User: The target is a DUF6036 domain-containing protein from Spirosoma.

Target sequence: MNIADDEVLSLLKSLNRYKVQFLLVGGMAGVVHGHIRTTQDMDLWLKSDAETKASLILALKENNVVGADYLKDVPLLFGLTTVAVGKYGFTLDMGYQLKAFRDVDFEACYERAIDIVFDEVPFKVIQLNDLITEKLATGRPKYLNDVDELIKIKKDRNAD

Starting minibinder: NVEEKLKIIKRKAREIFKEYGLSDENIKIILDSFSKVVKRNPEDMIPKLVTVFKILRGAIPDDEGGRKLYKEILELIEKI

The two are predicted to dock like this:
Amino acid sequence: MNIADDEVLSLLKSLNRYKVQFLLVGGMAGVVHGHIRTTQDMDLWLKSDAETKASLILALKENNVVGADYLKDVPLLFGLTTVAVGKYGFTLDMGYQLKAFRDVDFEACYERAIDIVFDEVPFKVIQLNDLITEKLATGRPKYLNDVDELIKIKKDRNAD
Amino acid sequence: NVEEKLKIIKRKAREIFKEYGLSDENIKIILDSFSKVVKRNPEDMIPKLVTVFKILRGAIPDDEGGRKLYKEILELIEKI
Repeated sequence: MNIADDEVLSLLKSLNRYKVQFLLVGGMAGVVHGHIRTTQDMDLWLKSDAETKASLILALKENNVVGADYLKDVPLLFGLTTVAVGKYGFTLDMGYQLKAFRDVDFEACYERAIDIVFDEVPFKVIQLNDLITEKLATGRPKYLNDVDELIKIKKDRNAD
Repeated sequence: NVEEKLKIIKRKAREIFKEYGLSDENIKIILDSFSKVVKRNPEDMIPKLVTVFKILRGAIPDDEGGRKLYKEILELIEKI
């Protein structure tokens, strides 16, 4: 699964239409930065407020999410809260904070995030340095390999 | 009634979650979410609790023990 998947793009279009403030993070964000890998999940870091959650629920309802309305009563916590999106039911993981970044850090990370346009769909992706910081904080062996590849990408971009 | 059934489900689910070693924090999150979704609208409690539990499945280990826990909780909810 990658960013070019029709159901991923459909969700991104809906998130934009309802003006949901989010950052693409996790493995799919790595792929956007040029990390060559597959990923099974889409991970969204959301602004922590009631308006954002309400708009998110509307976007999810347009994208075949069973039980989207129940998110009104469920906290959005990475590693806990997931929904199945679209016809094939890809996994969306959501939360207001990451391992290395709390909800109060969202605005700063959002301001330095990368603006991406794919198939005419704009969205924001966590900055490469912030993505590396987050993967280091998770400490899993799989993500440490990701960190090595992302550091190589960073070096190439600096033309150093 | 719905309130009594929910109380039984929460008590039994708490015992099962503890037996499988879920953290007290995650147990509280799951059970509070059960209560909130039923309080908002008590209709169709069984499918609501199943859906809410599936949404919060990240609390369940991705191993054989976690799959067994998942099945036990679904059976508890559907049989009450």

All structures and effects on binding are computed, not measured.

The first step is K36M/R40Y/L56I. Binder Lys36 touches target Asp73, Arg40 touches target Lys72 and forms a salt bridge with Asp73, and Leu56 rests on target Val74 and Leu80. What happens?

Model: It ranks far lower, with no reliable binding pose. Losing two positive charges near Asp73 may hurt, but the mutations' effects cannot be separated. The start remains the working design.

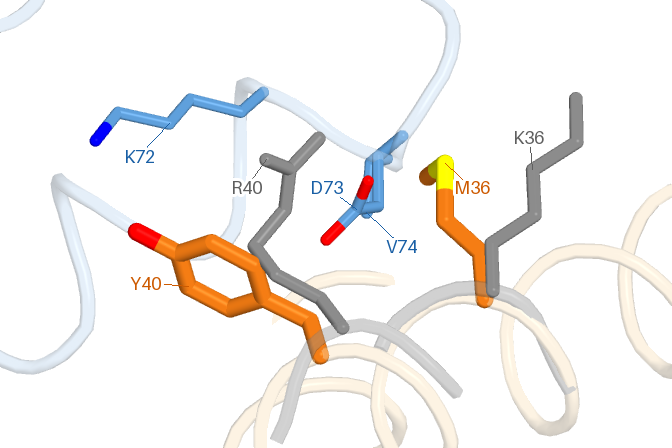
R40Y and K36M overlaid on the earlier pose near target Lys72, Asp73 and Val74, with old side chains gray, new ones orange and target residues blue. Throughout, dashed lines are the polar contacts of just the one model drawn; the description keeps to bonds found in a majority of the models.

User: What about R40Q alone, at that salt bridge?

Model: The calculation strongly disfavors it. Gln40 only grazes target Asp73, and binder Val52 shifts from target Tyr70 to Val74. A neutral amide probably cannot replace the charge pairing.

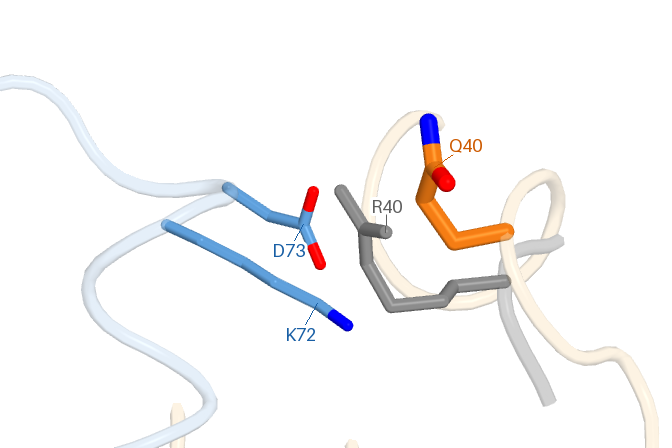
R40Q beside target Lys72 and Asp73.

User: Next is I55Y/L56D/R57L. Besides Leu56, this changes Ile55, which touches target Leu71 and shares a backbone hydrogen bond with Thr82, and Arg57, which brushes target Leu80, Thr82 and Thr91.

Model: It ranks far worse and cannot be placed with confidence. Aspartate against a nonpolar patch is one plausible cause.

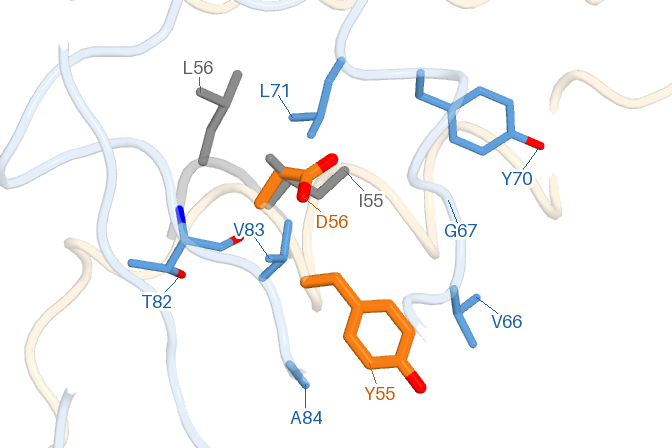
I55Y and L56D overlaid on the earlier pose near target Tyr70, Leu71 and Thr82.

User: And K48F, where the lysine lies against target Tyr70?

Model: A much weaker binder is expected, with an uncertain pose. A rigid ring may fit poorly where a flexible, charged chain lay.

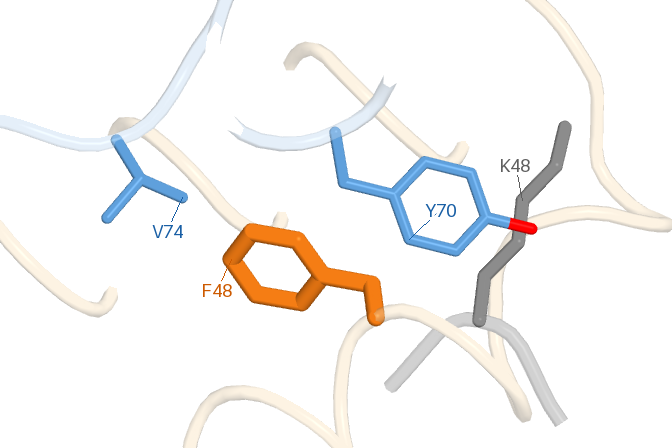
K48F overlaid on the earlier pose near target Tyr70 and Val74.

User: How does V37N/K48M/R57A fare? Val37, like Lys48, contacts target Tyr70, while Arg57 makes only glancing contact.

Model: It ranks far lower, and no dependable pose emerges. Disturbed packing around Tyr70 could be responsible, though no single mutation can be blamed.

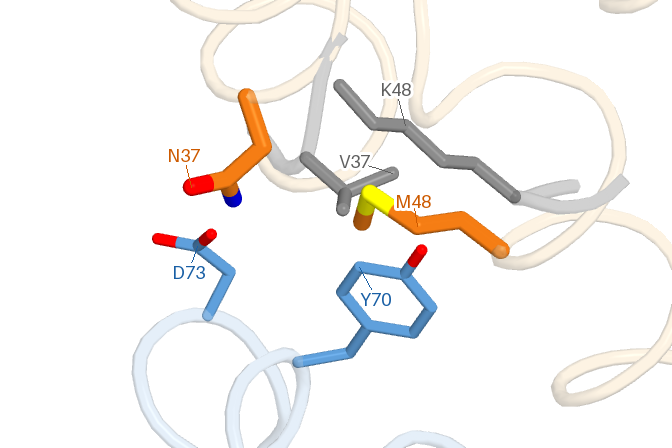
K48M and V37N overlaid on the earlier pose near target Tyr70 and Asp73.

User: S33E/L56V/R57Q revisits Leu56 and Arg57 and changes Ser33, which skims target Asp73, Val74 and Pro75. The result?

Model: It is strongly disfavored, with its placement unresolved. Glutamate might repel Asp73, and the shorter valine might fall short of target Val74 and Leu80.

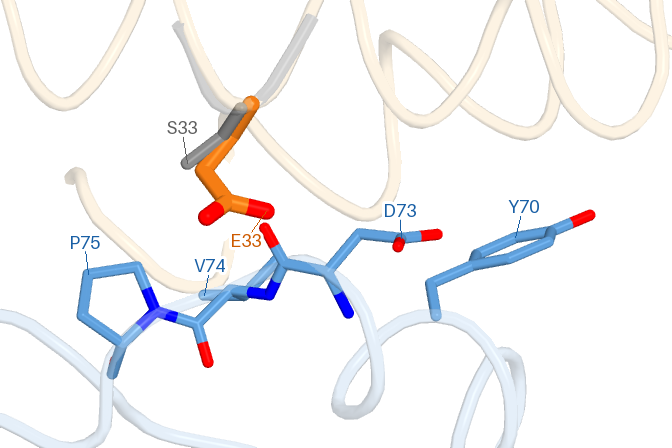
S33E overlaid on the earlier pose near target Asp73, Val74 and Pro75.

User: What does K36Y do, replacing the lysine against target Asp73?

Model: It ranks far worse, without a trustworthy pose. Both variants lacking this lysine fare poorly, suggesting that positive charge helps here.

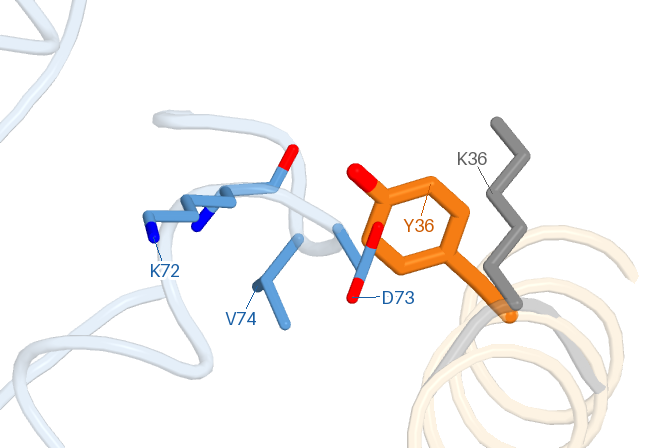
K36Y overlaid on the earlier pose near target Lys72, Asp73 and Val74.

User: Consider I29F. Ile29 sits against target Pro75 and Leu80.

Model: The prediction is a much weaker binder with no clear docking position. The ring may be too bulky for this spot on the target's loop.

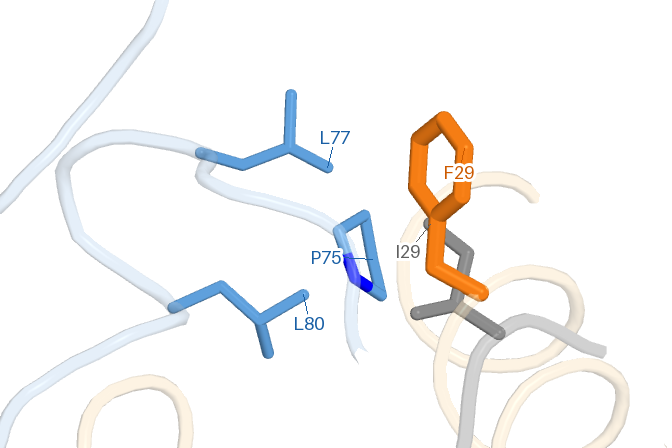
I29F beside target Pro75, Leu77 and Leu80.

User: And I55Y alone, at the contact with target Leu71 and Thr82?

Model: It ranks far lower, and its pose is unreliable. Tyrosine's size or its hydroxyl could be at fault. The working design is still the start.

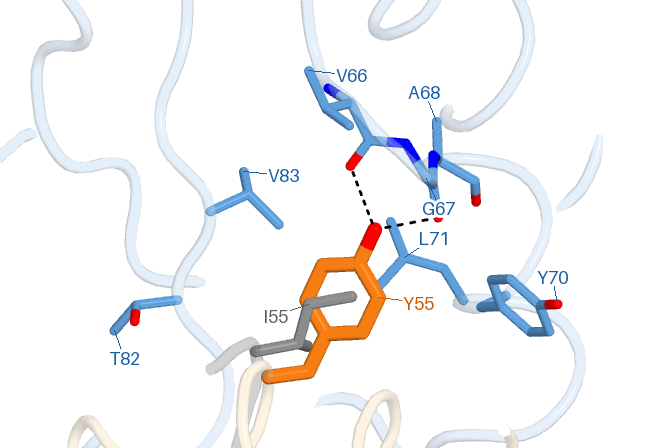
I55Y among target Tyr70, Leu71, Thr82 and Val83.

User: And I55F, replacing the same isoleucine?

Model: It ranks higher and becomes the working design. Phe55 keeps the backbone bond to target Thr82 and touches Gly67, Tyr70, Leu71, Val74 and Val83. Binder Ser33 gains a hydrogen bond to target Asp73's backbone, binder Val37 reaches Asp73 too, and binder Val52 trades Tyr70 for Val74. The ring seems to fill a nonpolar pocket, so tyrosine's problem is probably its hydroxyl, which is costly to bury without a partner.

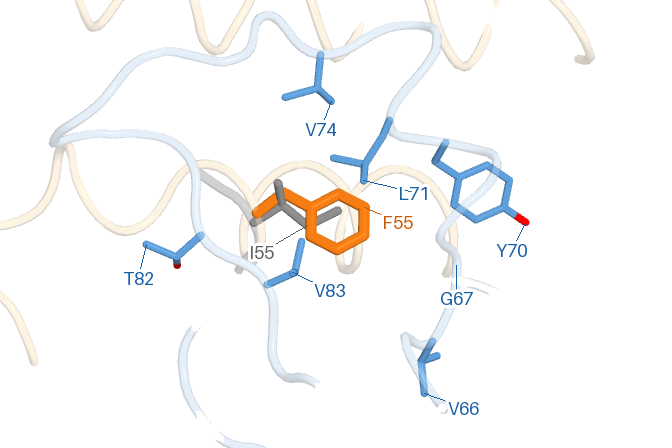
I55F among target Gly67, Tyr70, Leu71, Val74 and Val83.

User: S33Y/V52T/F55V changes the residues now meeting target Asp73, Val74 and that pocket. How does it compare?

Model: It ranks far worse, with no convincing pose. Valine may underfill the pocket, but either other mutation could matter as much.

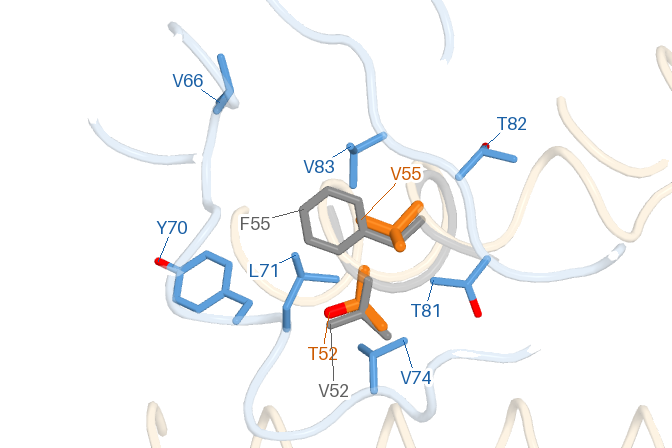
F55V and V52T overlaid on the earlier pose near target Leu71, Val74 and Val83.

User: What about K5E? Lys5, in the first helix, has no steady target contact.

Model: The ranking is about the same, so the working design stays. Glu5 also lies off the interface, and the binder's Ser33 hydrogen bond disappears at little apparent cost.

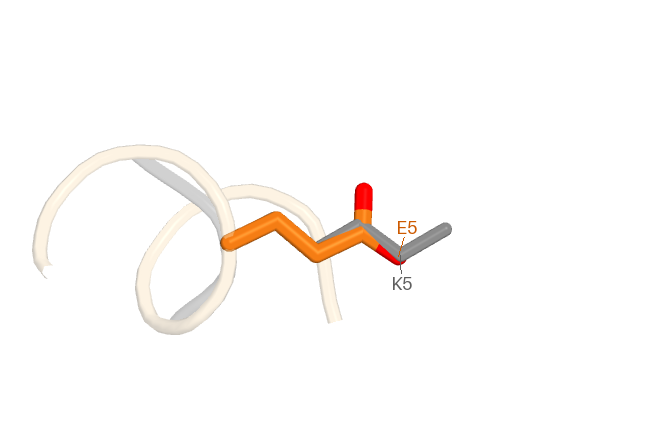
K5E, with no target residue close enough to draw.

User: And I46V, in the third helix, also without a lasting contact?

Model: It ranks about level and is not kept. Valine makes no steady contact either, and the fold seems to tolerate the trim.

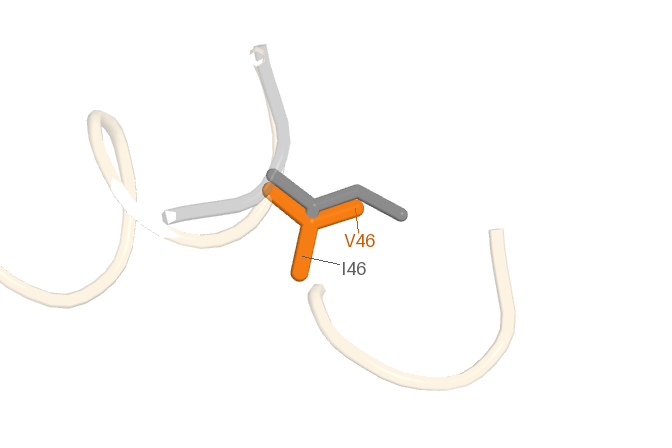
I46V, with no target residue nearby.

User: Then L22M, at a binder loop residue outside the interface?

Model: The calculation has no real preference, and Leu22 stays. Methionine likewise does not engage the target, which probably explains the tie.

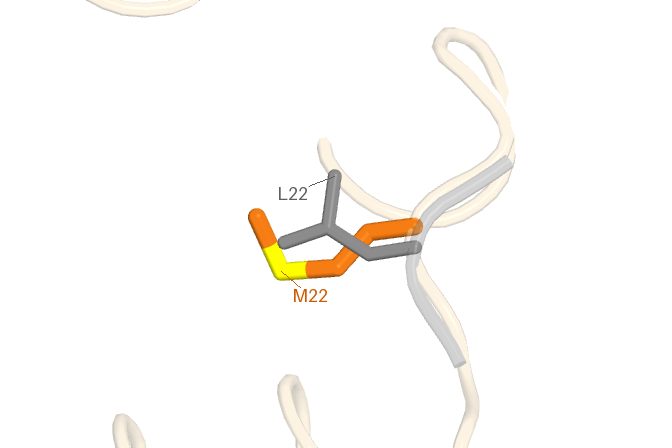
L22M, with no target residue in view.

User: How about V52Y, where the valine touches target Val74?

Model: It is heavily disfavored, leaving the pose undetermined. Tyrosine likely crowds a space suited to a small side chain.

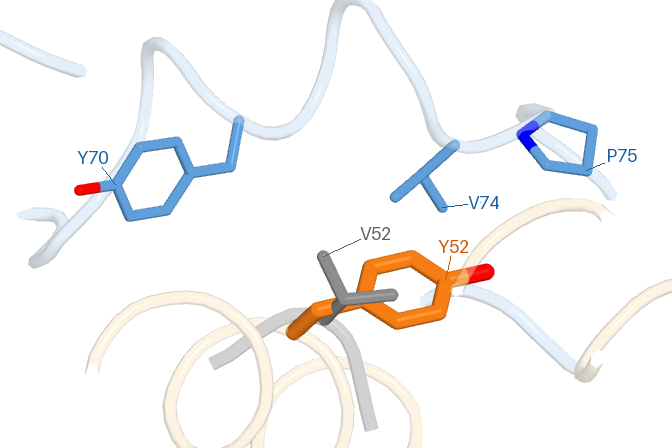
V52Y overlaid on the earlier pose near target Tyr70, Val74 and Pro75.

User: Next is I16L/V38I/F55M. Ile16 and Val38 lack steady target contacts, while Phe55 occupies the pocket.

Model: This ranks better and becomes the working design. Met55 touches target Gly67, Leu71 and Val83 and retains the Thr82 bond. Binder Thr51 gains contact with target Val66, and binder Val52 with target Tyr70, while the Ser33 hydrogen bond goes. Leu16 and Ile38 stay off the interface. This step alone cannot say which mutation helps.

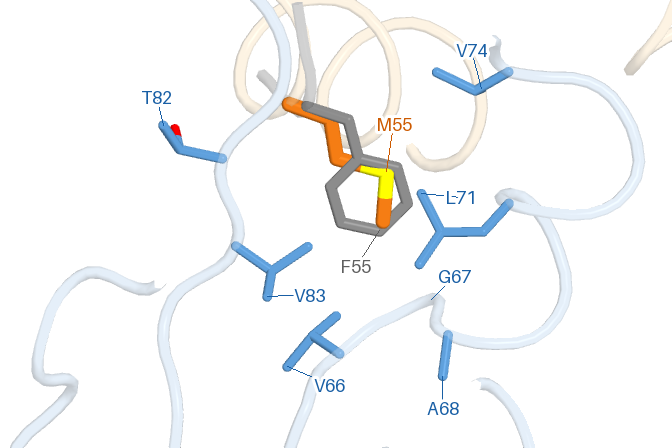
F55M among target Gly67, Leu71, Thr82 and Val83.

User: What if M55F puts the ring back in that pocket?

Model: The two rank about equally, so Met55 stays. Phe55 keeps methionine's contacts and adds target Val74, but the contacts just gained by binder Thr51 and Val52 vanish. The previous gain therefore probably owes more to I16L, V38I or both, perhaps through packing within the binder; direct contacts do not explain it.

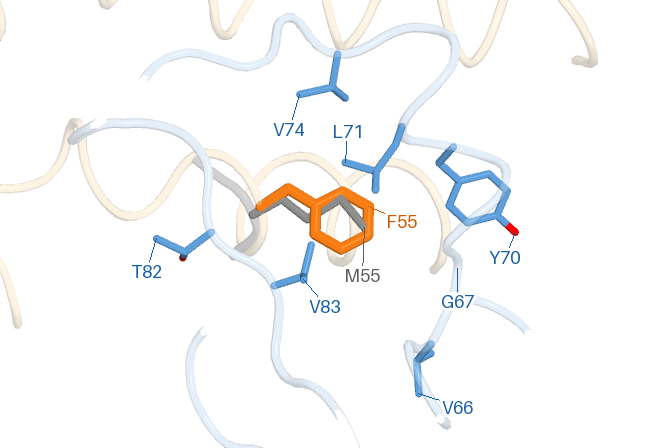
M55F among target Gly67, Leu71, Val74 and Val83.

User: And F34M/T51V/M55H? Phe34 has no steady contact, Thr51 touches target Val66 and Tyr70, and Met55 sits in the pocket.

Model: It ranks far lower. Neither Met34 nor Val51 holds a target contact. His55 keeps target Leu71, Val83 and the Thr82 bond but loses Gly67. Binder Arg40 and Val52 lose target Lys72 and Val74, respectively. Polar histidine may suit the pocket poorly, though its effect is not isolated.

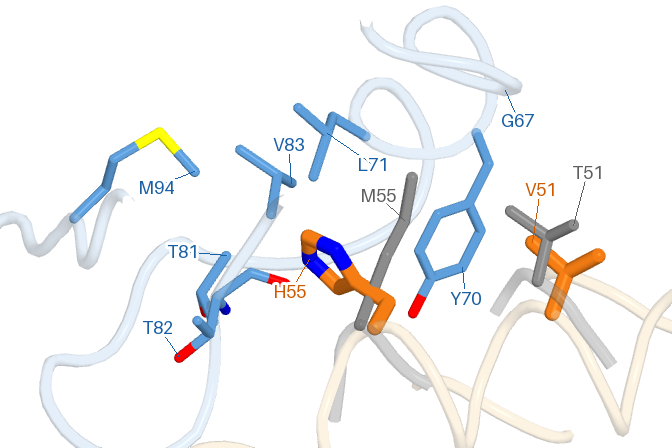
M55H and T51V near target Gly67, Tyr70, Leu71 and Val83.

User: Which design is best overall, and what does this target want?

Model: The best carries I16L/V38I/I55M and ranks far higher than the start, with a confidently predicted interface: NVEEKLKIIKRKARELFKEYGLSDENIKIILDSFSKVIKRNPEDMIPKLVTVFKMLRGAIPDDEGGRKLYKEILELIEKI

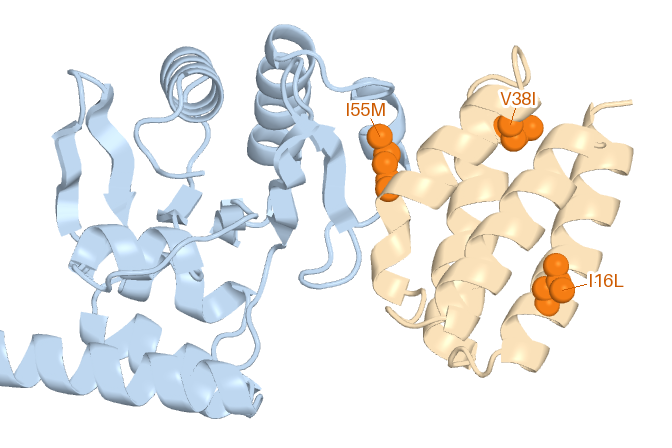
The final complex, with the target pale blue, the binder pale orange and side chains that differ from the start as orange spheres.

The predictions favor methionine or phenylalanine at binder position 55, in the pocket formed by target Gly67, Leu71 and Val83. Backbone hydrogen bonds join that position to target Thr82, and binder Gly58 to target Leu80. They also favor positive charge beside target Asp73, supplied by binder Arg40 and Lys36.

Around these, the binder's Val37, Lys48, Thr51 and Val52 cover target Tyr70, while its aliphatic Ile29, Leu56 and Ala59 meet the target loop from Val74 to Leu80. Away from the interface, binder Leu16 and Ile38 are worth keeping together.

The calculation disfavors aromatic replacements at binder positions 29, 36, 48 and 52, neutral glutamine at 40, and tyrosine at 55. Histidine or valine at 55 and replacements for Leu56 also look risky, although they appear only alongside other mutations.